The starting design is a 74-residue minibinder that rests its first and third helices against a largely helical surface of its target, an H(+)-transporting ATPase from Verrucomicrobiota. All structures and binding outcomes here are computational estimates, and none has been measured.

Target sequence: MKVSKQARRDGKTLFNVCCVNGILDEAKIRQAVTLVIAQKPRGYVSTLTHLQRLVKLDIARRTARVENAVESTPAQMDSIKAALAQKYGPGMNVTFSVNAALLGGVKVKAGSDIYDGSVAGRLAALNDNL

Starting binder: QEYFSADGEISIDAILEFLLTGSWEDIIEFLKRVKRRFRKKKKKSGKASKKEAEEFDELVDVLIDLFSLLGLRI

Predicted starting complex, target first:
């Protein structure tokens, strides 16, 4: 659903108020949504729609996806989480999944960064150099 | 717990109570029940509040999506 310019401004203002040191605060979200629904300012549904979109984007930005060709061991998970925390700071949500098409190794997507350490990726790189 | 008025209309006060005190799972389940009740009853177009009924349906959808996102994050 497309939202108006005013709803986008108001939604962004709510999102910013709900952040503490750049991190979205659950309690502030609950309070802001509760207040908006109670007061029903003009266009409040569109305002909340934009707030939801901003929350979705914030969660996506703070989520790293790790694909392993096989099931990741706890030691691998801890090592990858530590590396991501070192590079991107605390607060990353890390998800692990299995993708046999990698043939081996791991692939990590963190925001727009892609780190491809898979066997499939290495084979593709060799093919490009032939 | 009584989430609906005698006419089957959705209680805003019940929504606000869950927003302040409920778990993410409770809020999401409550909102899904609200949405199912709306689909079964269908609002009649002859009511003066047709626009308000459409806005309320959109509001419930937005809240379900928002709290589903928040419940999945930490």
């Amino acid at each position: 659903m497309k939202v108006s310019k005013q709803a986008r401004r108001d939604g962004k203002t709510l999102f910013n108020v709900c952040c503490v040191n750049g991190i979205l605060d659950e309690a502030k979200i609950r309070q802001a949504v509760t207040l908006v629904i109670a007061q029903k300012p003009r266009g409040y549904v569109s305002t909340l729609t934009h707030l939801q979109r901003l929350v979705k984007l914030d969660i996506a930005r703070r989520t790293a996806r790790v694909e392993n060709a096989v099931e990741s061991t706890p030691a691998q998970m801890d090592s990858i989480k530590a590396a991501l925390a070192q590079k991107y700071g605390p607060g990353m949500n890390v998800t692990f999944s299995v993708n046999a098409a990698l043939l081996g190794g791991v692939k990590v997507k963190a925001g727009s960064d892609i780190y491809d350490g898979s066997v499939a990726g290495r084979l593709a790189a060799l093919n490009d150099n032939l | 717990q009584e989430y609906f008025s005698a006419d089957g209309e959705i209680s805003i006060d019940a929504i606000l109570e869950f927003l302040l005190t409920g778990s993410w799972e409770d809020i999401i389940e409550f909102l899904k029940r609200v949405k199912r009740r709306f689909r079964k009853k269908k609002k009649k177009s002859g009511k003066a509040s047709k626009k308000e009924a459409e806005e309320f349906d959109e509001l419930v959808d937005v809240l379900i999506d928002l709290f589903s996102l928040l419940g999945l994050r930490i």

Binder leucines cover a nonpolar stretch that includes target Ile29, Ile37, Tyr44 and Val55. The backbones of binder Leu19 and Gly22 hydrogen-bond to target Arg30, and binder Trp24 bonds to target Glu26. Each round mutates the parent sequence, meaning the best design so far, and is judged against it.

Round 1 puts asparagine in place of Leu20, tyrosine in place of Trp24 and leucine in place of Val62. The old residues touch target Thr34, Glu26/Arg30 and Leu48/Thr49, respectively. Predicted affinity holds about level, and the parent stays. Asn20 only grazes the target, while Tyr24 keeps the hydrogen bond and Leu62 the same partners, which may explain the tolerance.

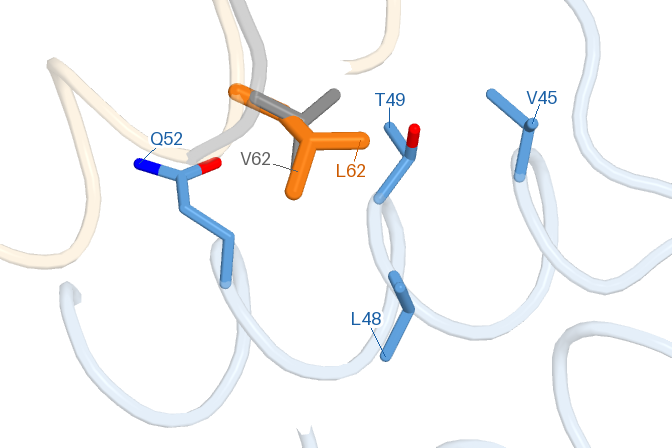
Leucine in place of Val62 near target Leu48 and Thr49, with the old side chain gray, the new one orange and target residues blue. Each close-up shows one of several predicted models, with close polar atoms joined by dashes; only those that persist from model to model count as bonds in the text.

Round 2 tries phenylalanine in place of Leu70, a third-helix residue lying against target Ile29. Predicted affinity rises, and the mutation is kept. The ring reaches target Leu24, Glu26 and Val55 as well as Ile29, probably filling space that leucine leaves open. Nearby, binder Phe67 picks up target Val33, although binder Arg73 loses its hydrogen bond to the target backbone.

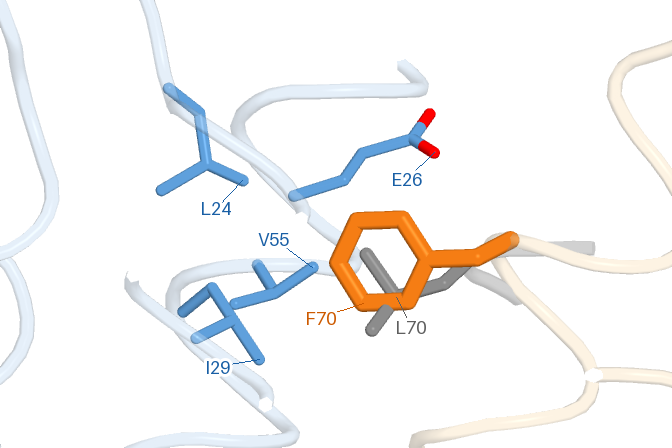
Phenylalanine in place of Leu70 among target Leu24, Glu26, Ile29 and Val55.

Next comes aspartate in place of Leu69, which touches target Val55, Lys56 and Ile59. This is expected to hurt and is dropped. The binder can no longer be placed reliably, so contacts offer no explanation, though a charge beside nonpolar side chains may be costly in this parent.

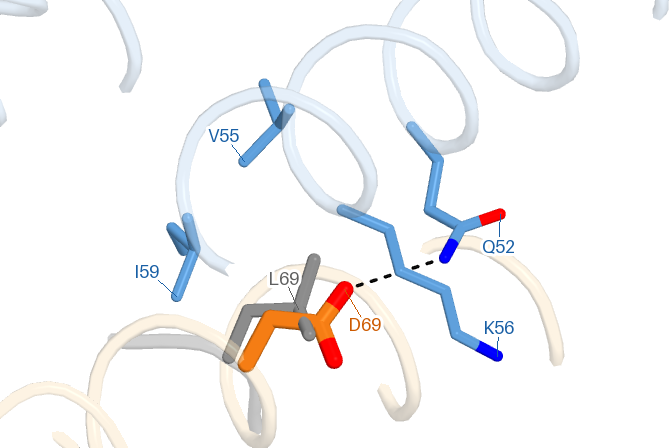
Aspartate in place of Leu69 near target Val55, Lys56 and Ile59.

Round 4 combines lysine in place of Leu16, phenylalanine in place of Leu20 and serine in place of Gly22. Leu16 covers target Thr34, Ile37 and Ala38, Leu20 now skims Thr34, and the Gly22 backbone bonds to target Arg30. Predicted affinity falls. Phe20 meets Thr34 and Ser22 keeps the bond, but Lys16 retains only Ala38. Lost nonpolar cover is a plausible cause, though no mutation is isolated.

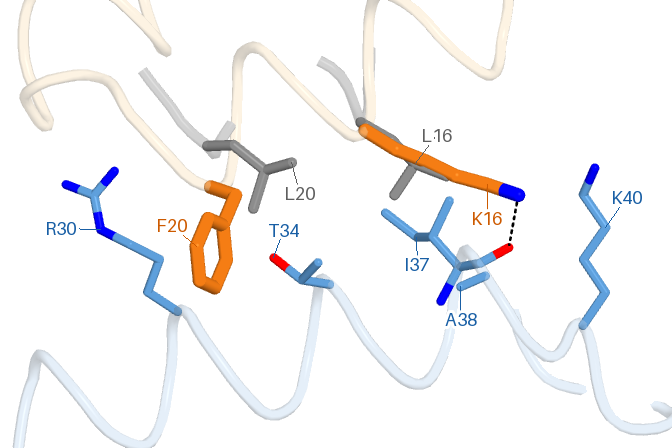
Lysine in place of Leu16 and phenylalanine in place of Leu20, by target Thr34, Ile37 and Ala38.

Round 5 brings valine in place of Leu16, isoleucine in place of Leu19 and alanine in place of Leu59. These leucines engage target Thr34/Ile37/Ala38, Arg30 and Tyr44, respectively. The set is expected to help and enters the parent sequence. Val16 keeps Thr34 and Ile37, Ala59 keeps Tyr44, and Ile19 adds packing against Arg30 and Thr34. Binder Leu20 also settles onto target Arg30, Gln31 and Thr34, suggesting a better-seated first helix.

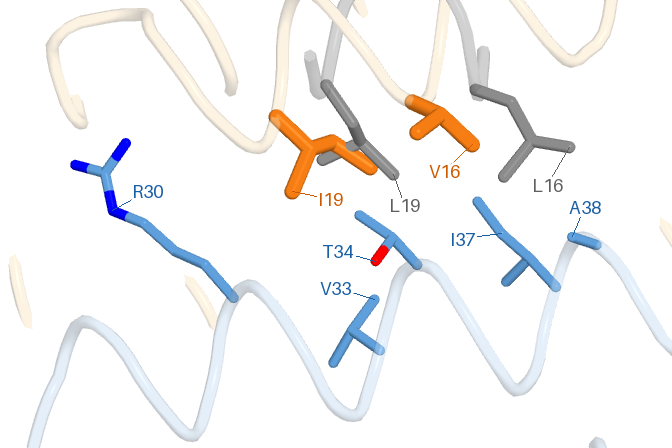
Isoleucine in place of Leu19 and valine in place of Leu16, along target Arg30, Thr34 and Ile37.

Round 6 introduces threonine in place of Val16, glycine in place of Phe56 and threonine in place of Arg73. Val16 touches target Thr34 and Ile37, Phe56 touches target Lys40, and Arg73 pairs with the opposite charge of target Glu26. Predicted affinity falls steeply, and no dependable pose emerges. Lost packing, a lost salt bridge and a helix loosened by glycine could all contribute.

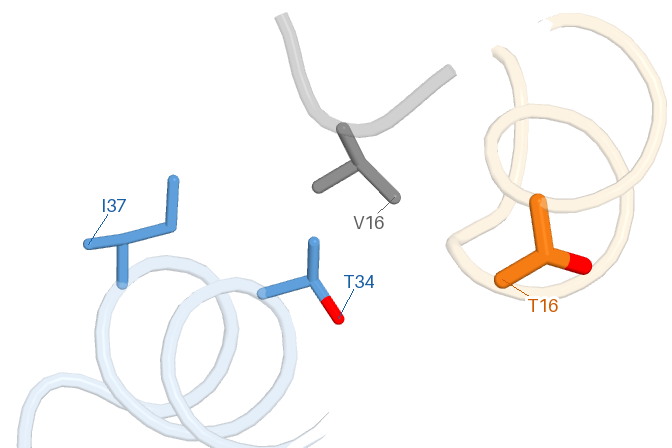
Threonine in place of Val16, laid onto the earlier design's pose beside target Thr34 and Ile37.

In round 7, glutamine goes in place of Leu20, which spans target Arg30, Gln31 and Thr34. The mutation is expected to hurt. Gln20 holds only Thr34, and binder Ile12 and Ile19 also shed contacts, so the first helix seems to fit less closely.

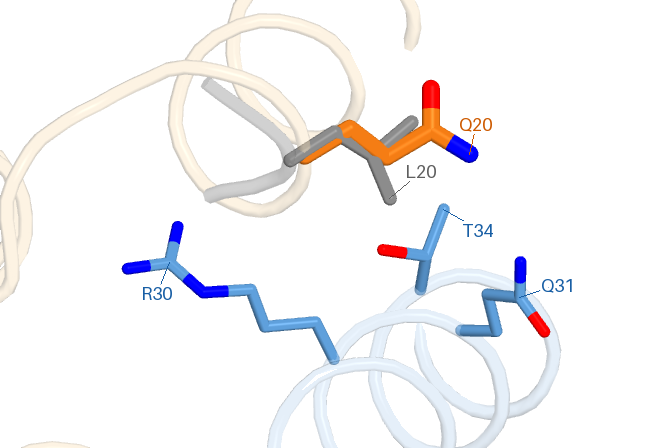
Glutamine in place of Leu20 facing target Arg30, Gln31 and Thr34.

Round 8 tests arginine in place of Ile12, a first-helix residue resting on target Ile37. Predicted affinity drops. Arg12 lies close to target Lys40, apparently trading a nonpolar contact for repulsion between positive charges.

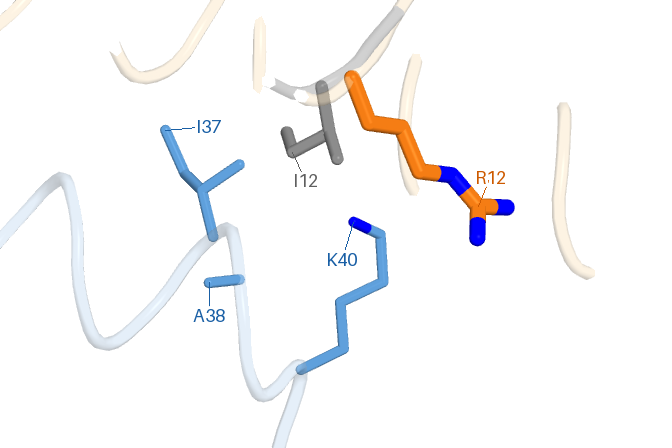
Arginine in place of Ile12 near target Ile37, Ala38 and Lys40.

Round 9 joins glutamine in place of Leu20, aspartate in place of Leu69 and leucine in place of Phe70. The old residues cover target Arg30/Gln31/Thr34, Gln52/Val55/Lys56 and the patch around Ile29, respectively. Predicted affinity is about unchanged, so the parent stands. Gln20 keeps only Thr34 and Leu70 only Val55, while Asp69 hydrogen-bonds to Gln52 and touches Lys56. The contacts do not readily explain this, since each of these residues fares worse in a single comparison. Effects evidently depend on the surrounding sequence.

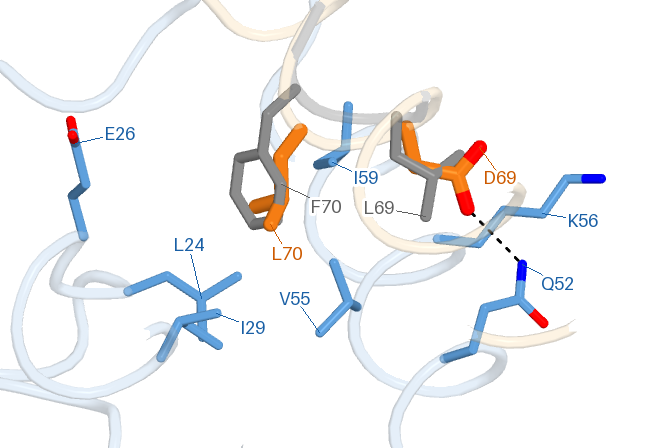
Leucine in place of Phe70 and aspartate in place of Leu69, with target Ile29, Gln52, Val55 and Lys56.

Round 10 sets aspartate in place of Glu55 and histidine in place of Leu63, both on the third helix. Glu55 lies against target Tyr44 and Val45, and Leu63 against target Val33 and Ile37. The pair is expected to hurt badly. The pose becomes uncertain, perhaps because histidine is too polar for that patch or aspartate too short to reach its partners.

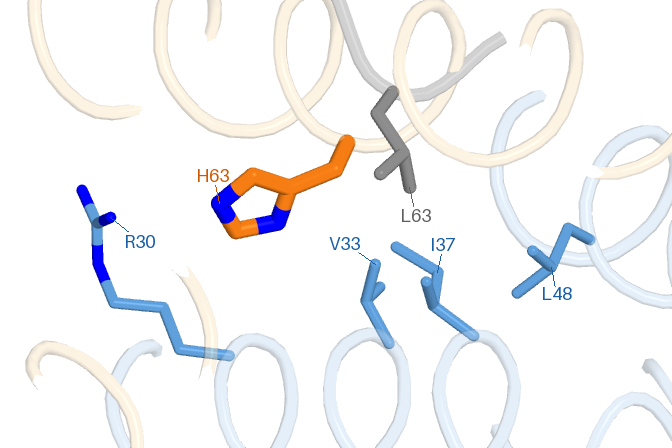
Histidine in place of Leu63 beside target Val33 and Ile37.

Round 11 uses leucine in place of Ile12, valine in place of Ile19 and isoleucine in place of Phe56. The parent residues contact target Ile37, Arg30/Thr34 and Lys40, respectively. Predicted affinity falls. Leu12 keeps Ile37 and adds Lys40, but Val19 loses Thr34, and Ile56 merely brushes target Tyr44. Binder Trp24 also loses its hydrogen bond, so several small losses may add up.

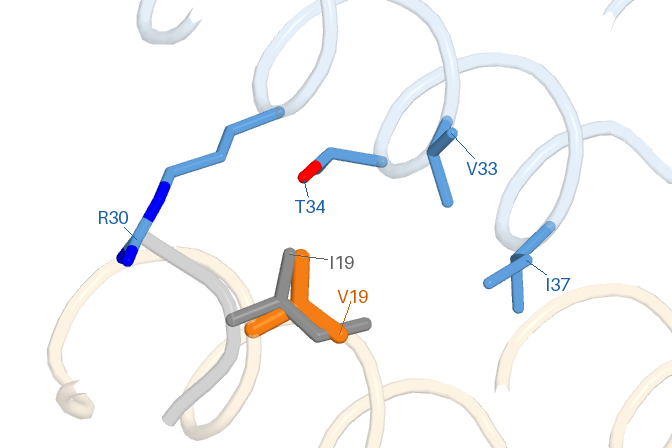
Valine in place of Ile19 by target Arg30, Val33 and Thr34.

Round 12 puts phenylalanine in place of both Ile12 and Ile15, and tyrosine in place of Trp24. Ile12 rests on target Ile37, which Ile15 hardly reaches, and Trp24 engages target Glu26 and Arg30. Predicted affinity rises, and all three carry forward. Both phenylalanines press on Ile37, Phe12 adds target Ala38, and Tyr24 preserves the tryptophan's contacts. Fuller coverage around Ile37 is a likely reason, though the gain belongs to the set.

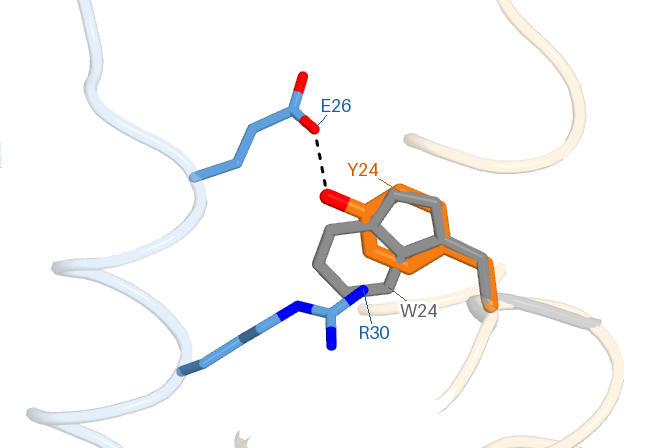
Tyrosine in place of Trp24 next to target Glu26 and Arg30.

Round 13 pairs glutamate in place of Gly22, the loop residue bonded to target Arg30, with arginine in place of Asp65, which touches target Gln52. Little changes in predicted affinity, and neither is kept. Both contacts persist, presumably because neither depends on side-chain charge.

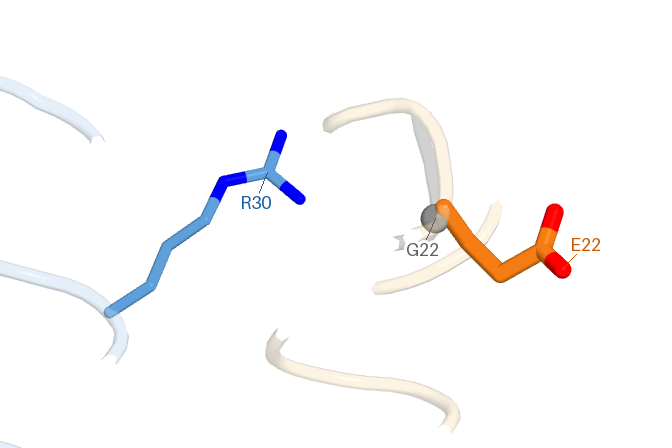
Glutamate in place of Gly22 beside target Arg30.

Round 14 tries methionine in place of Phe56 and asparagine in place of Leu69. Phe56 now touches target Ile37 and Lys40, and Leu69 touches target Gln52, Val55 and Lys56. Together the mutations are expected to help, and both join the parent sequence. Met56 adds target Tyr44, Asn69 retains only Lys56, and binder Ile19 gains target Val33. Flexible methionine may follow this surface better, but its share cannot be separated out.

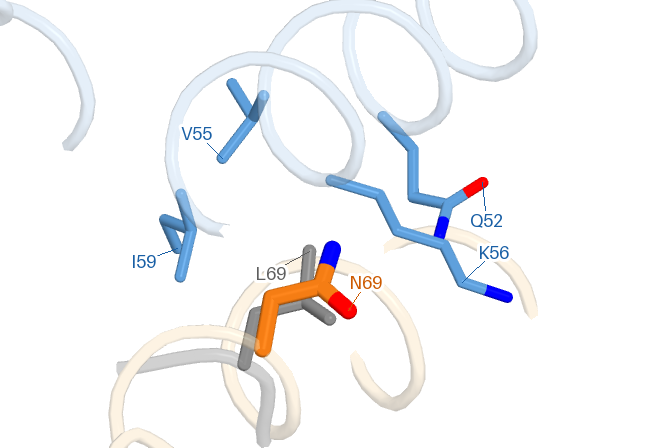
Asparagine in place of Leu69 near target Gln52, Val55 and Lys56.

In round 15, arginine goes in place of Phe12, which sits on target Ala38. Predicted affinity falls sharply. Arg12 again ends up near target Lys40, strengthening the inference that positive charge is unwelcome here.

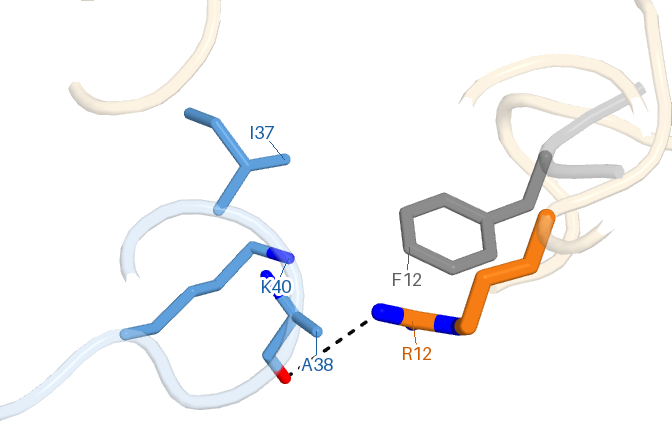
Arginine in place of Phe12 near target Ile37, Ala38 and Lys40.

Round 16 combines arginine in place of Phe12, tryptophan in place of Tyr24 and alanine in place of Arg73. Phe12 touches target Ala38, while Tyr24 hydrogen-bonds to target Glu26 and Arg73 forms a salt bridge with it. The combination is expected to hurt greatly. Arg12 finds no lasting partner, Trp24 packs without the hydrogen bond, and Ala73 only skims the surface around target Ile59. Arginine alone could account for the fall, though lost bonds to Glu26 may contribute.

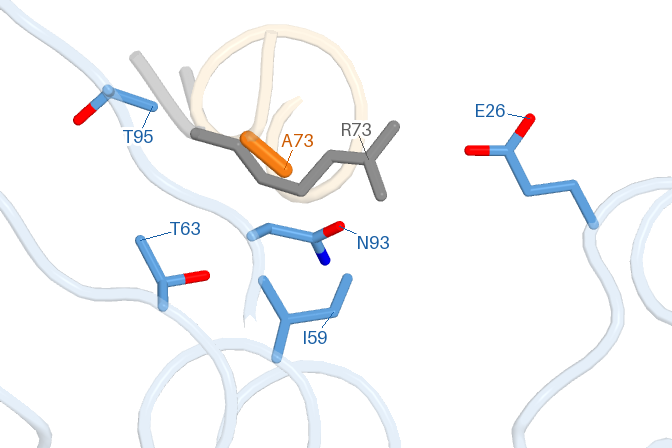
Alanine in place of Arg73, with target Glu26, Ile59, Thr63, Asn93 and Thr95.

The best design is the one from round 14, with a confidently modelled interface and predicted affinity far above that of the start. Its mutated residues are Phe12, Phe15, Val16, Ile19, Tyr24, Met56, Ala59, Asn69 and Phe70.

Final binder: QEYFSADGEISFDAFVEFILTGSYEDIIEFLKRVKRRFRKKKKKSGKASKKEAEEMDEAVDVLIDLFSNFGLRI

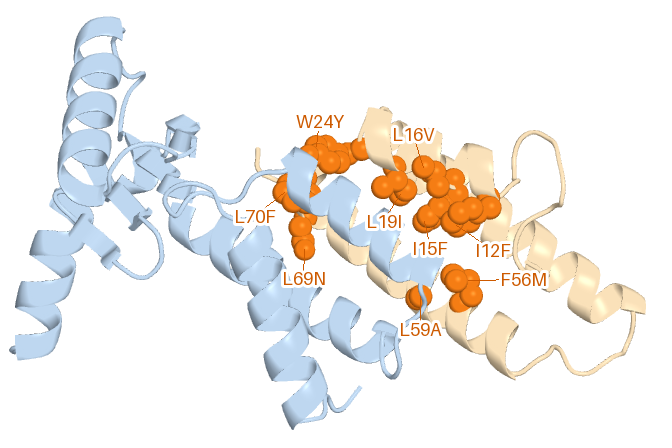
The whole final complex, with the target pale blue, the binder pale orange and side chains that differ from the start as orange spheres.

Against this target, the predictions favor nonpolar cover along the target helix from Arg30 to Ala38. The binder supplies it with aromatic rings at positions 12, 15 and 67, aliphatic side chains at 19, 20 and 63, and a methionine at 56 that extends to target Tyr44. They also favor phenylalanine at binder position 70, against target Leu24, Ile29 and Val55, although leucine is tolerated in one combination. The preferred design keeps its polar anchors: backbone hydrogen bonds from positions 19 and 22 to target Arg30, and a hydrogen-bonding aromatic at 24 and arginine at 73 facing target Glu26.

The side chains at binder positions 22, 62 and 65 appear more forgiving, and 69 accepts a polar residue in some settings. The clearest thing to avoid is positive charge at position 12, beside target Lys40. Polar residues at 16 or 63, glycine at 56 and loss of Arg73 also look risky, though that evidence comes only from combined mutations.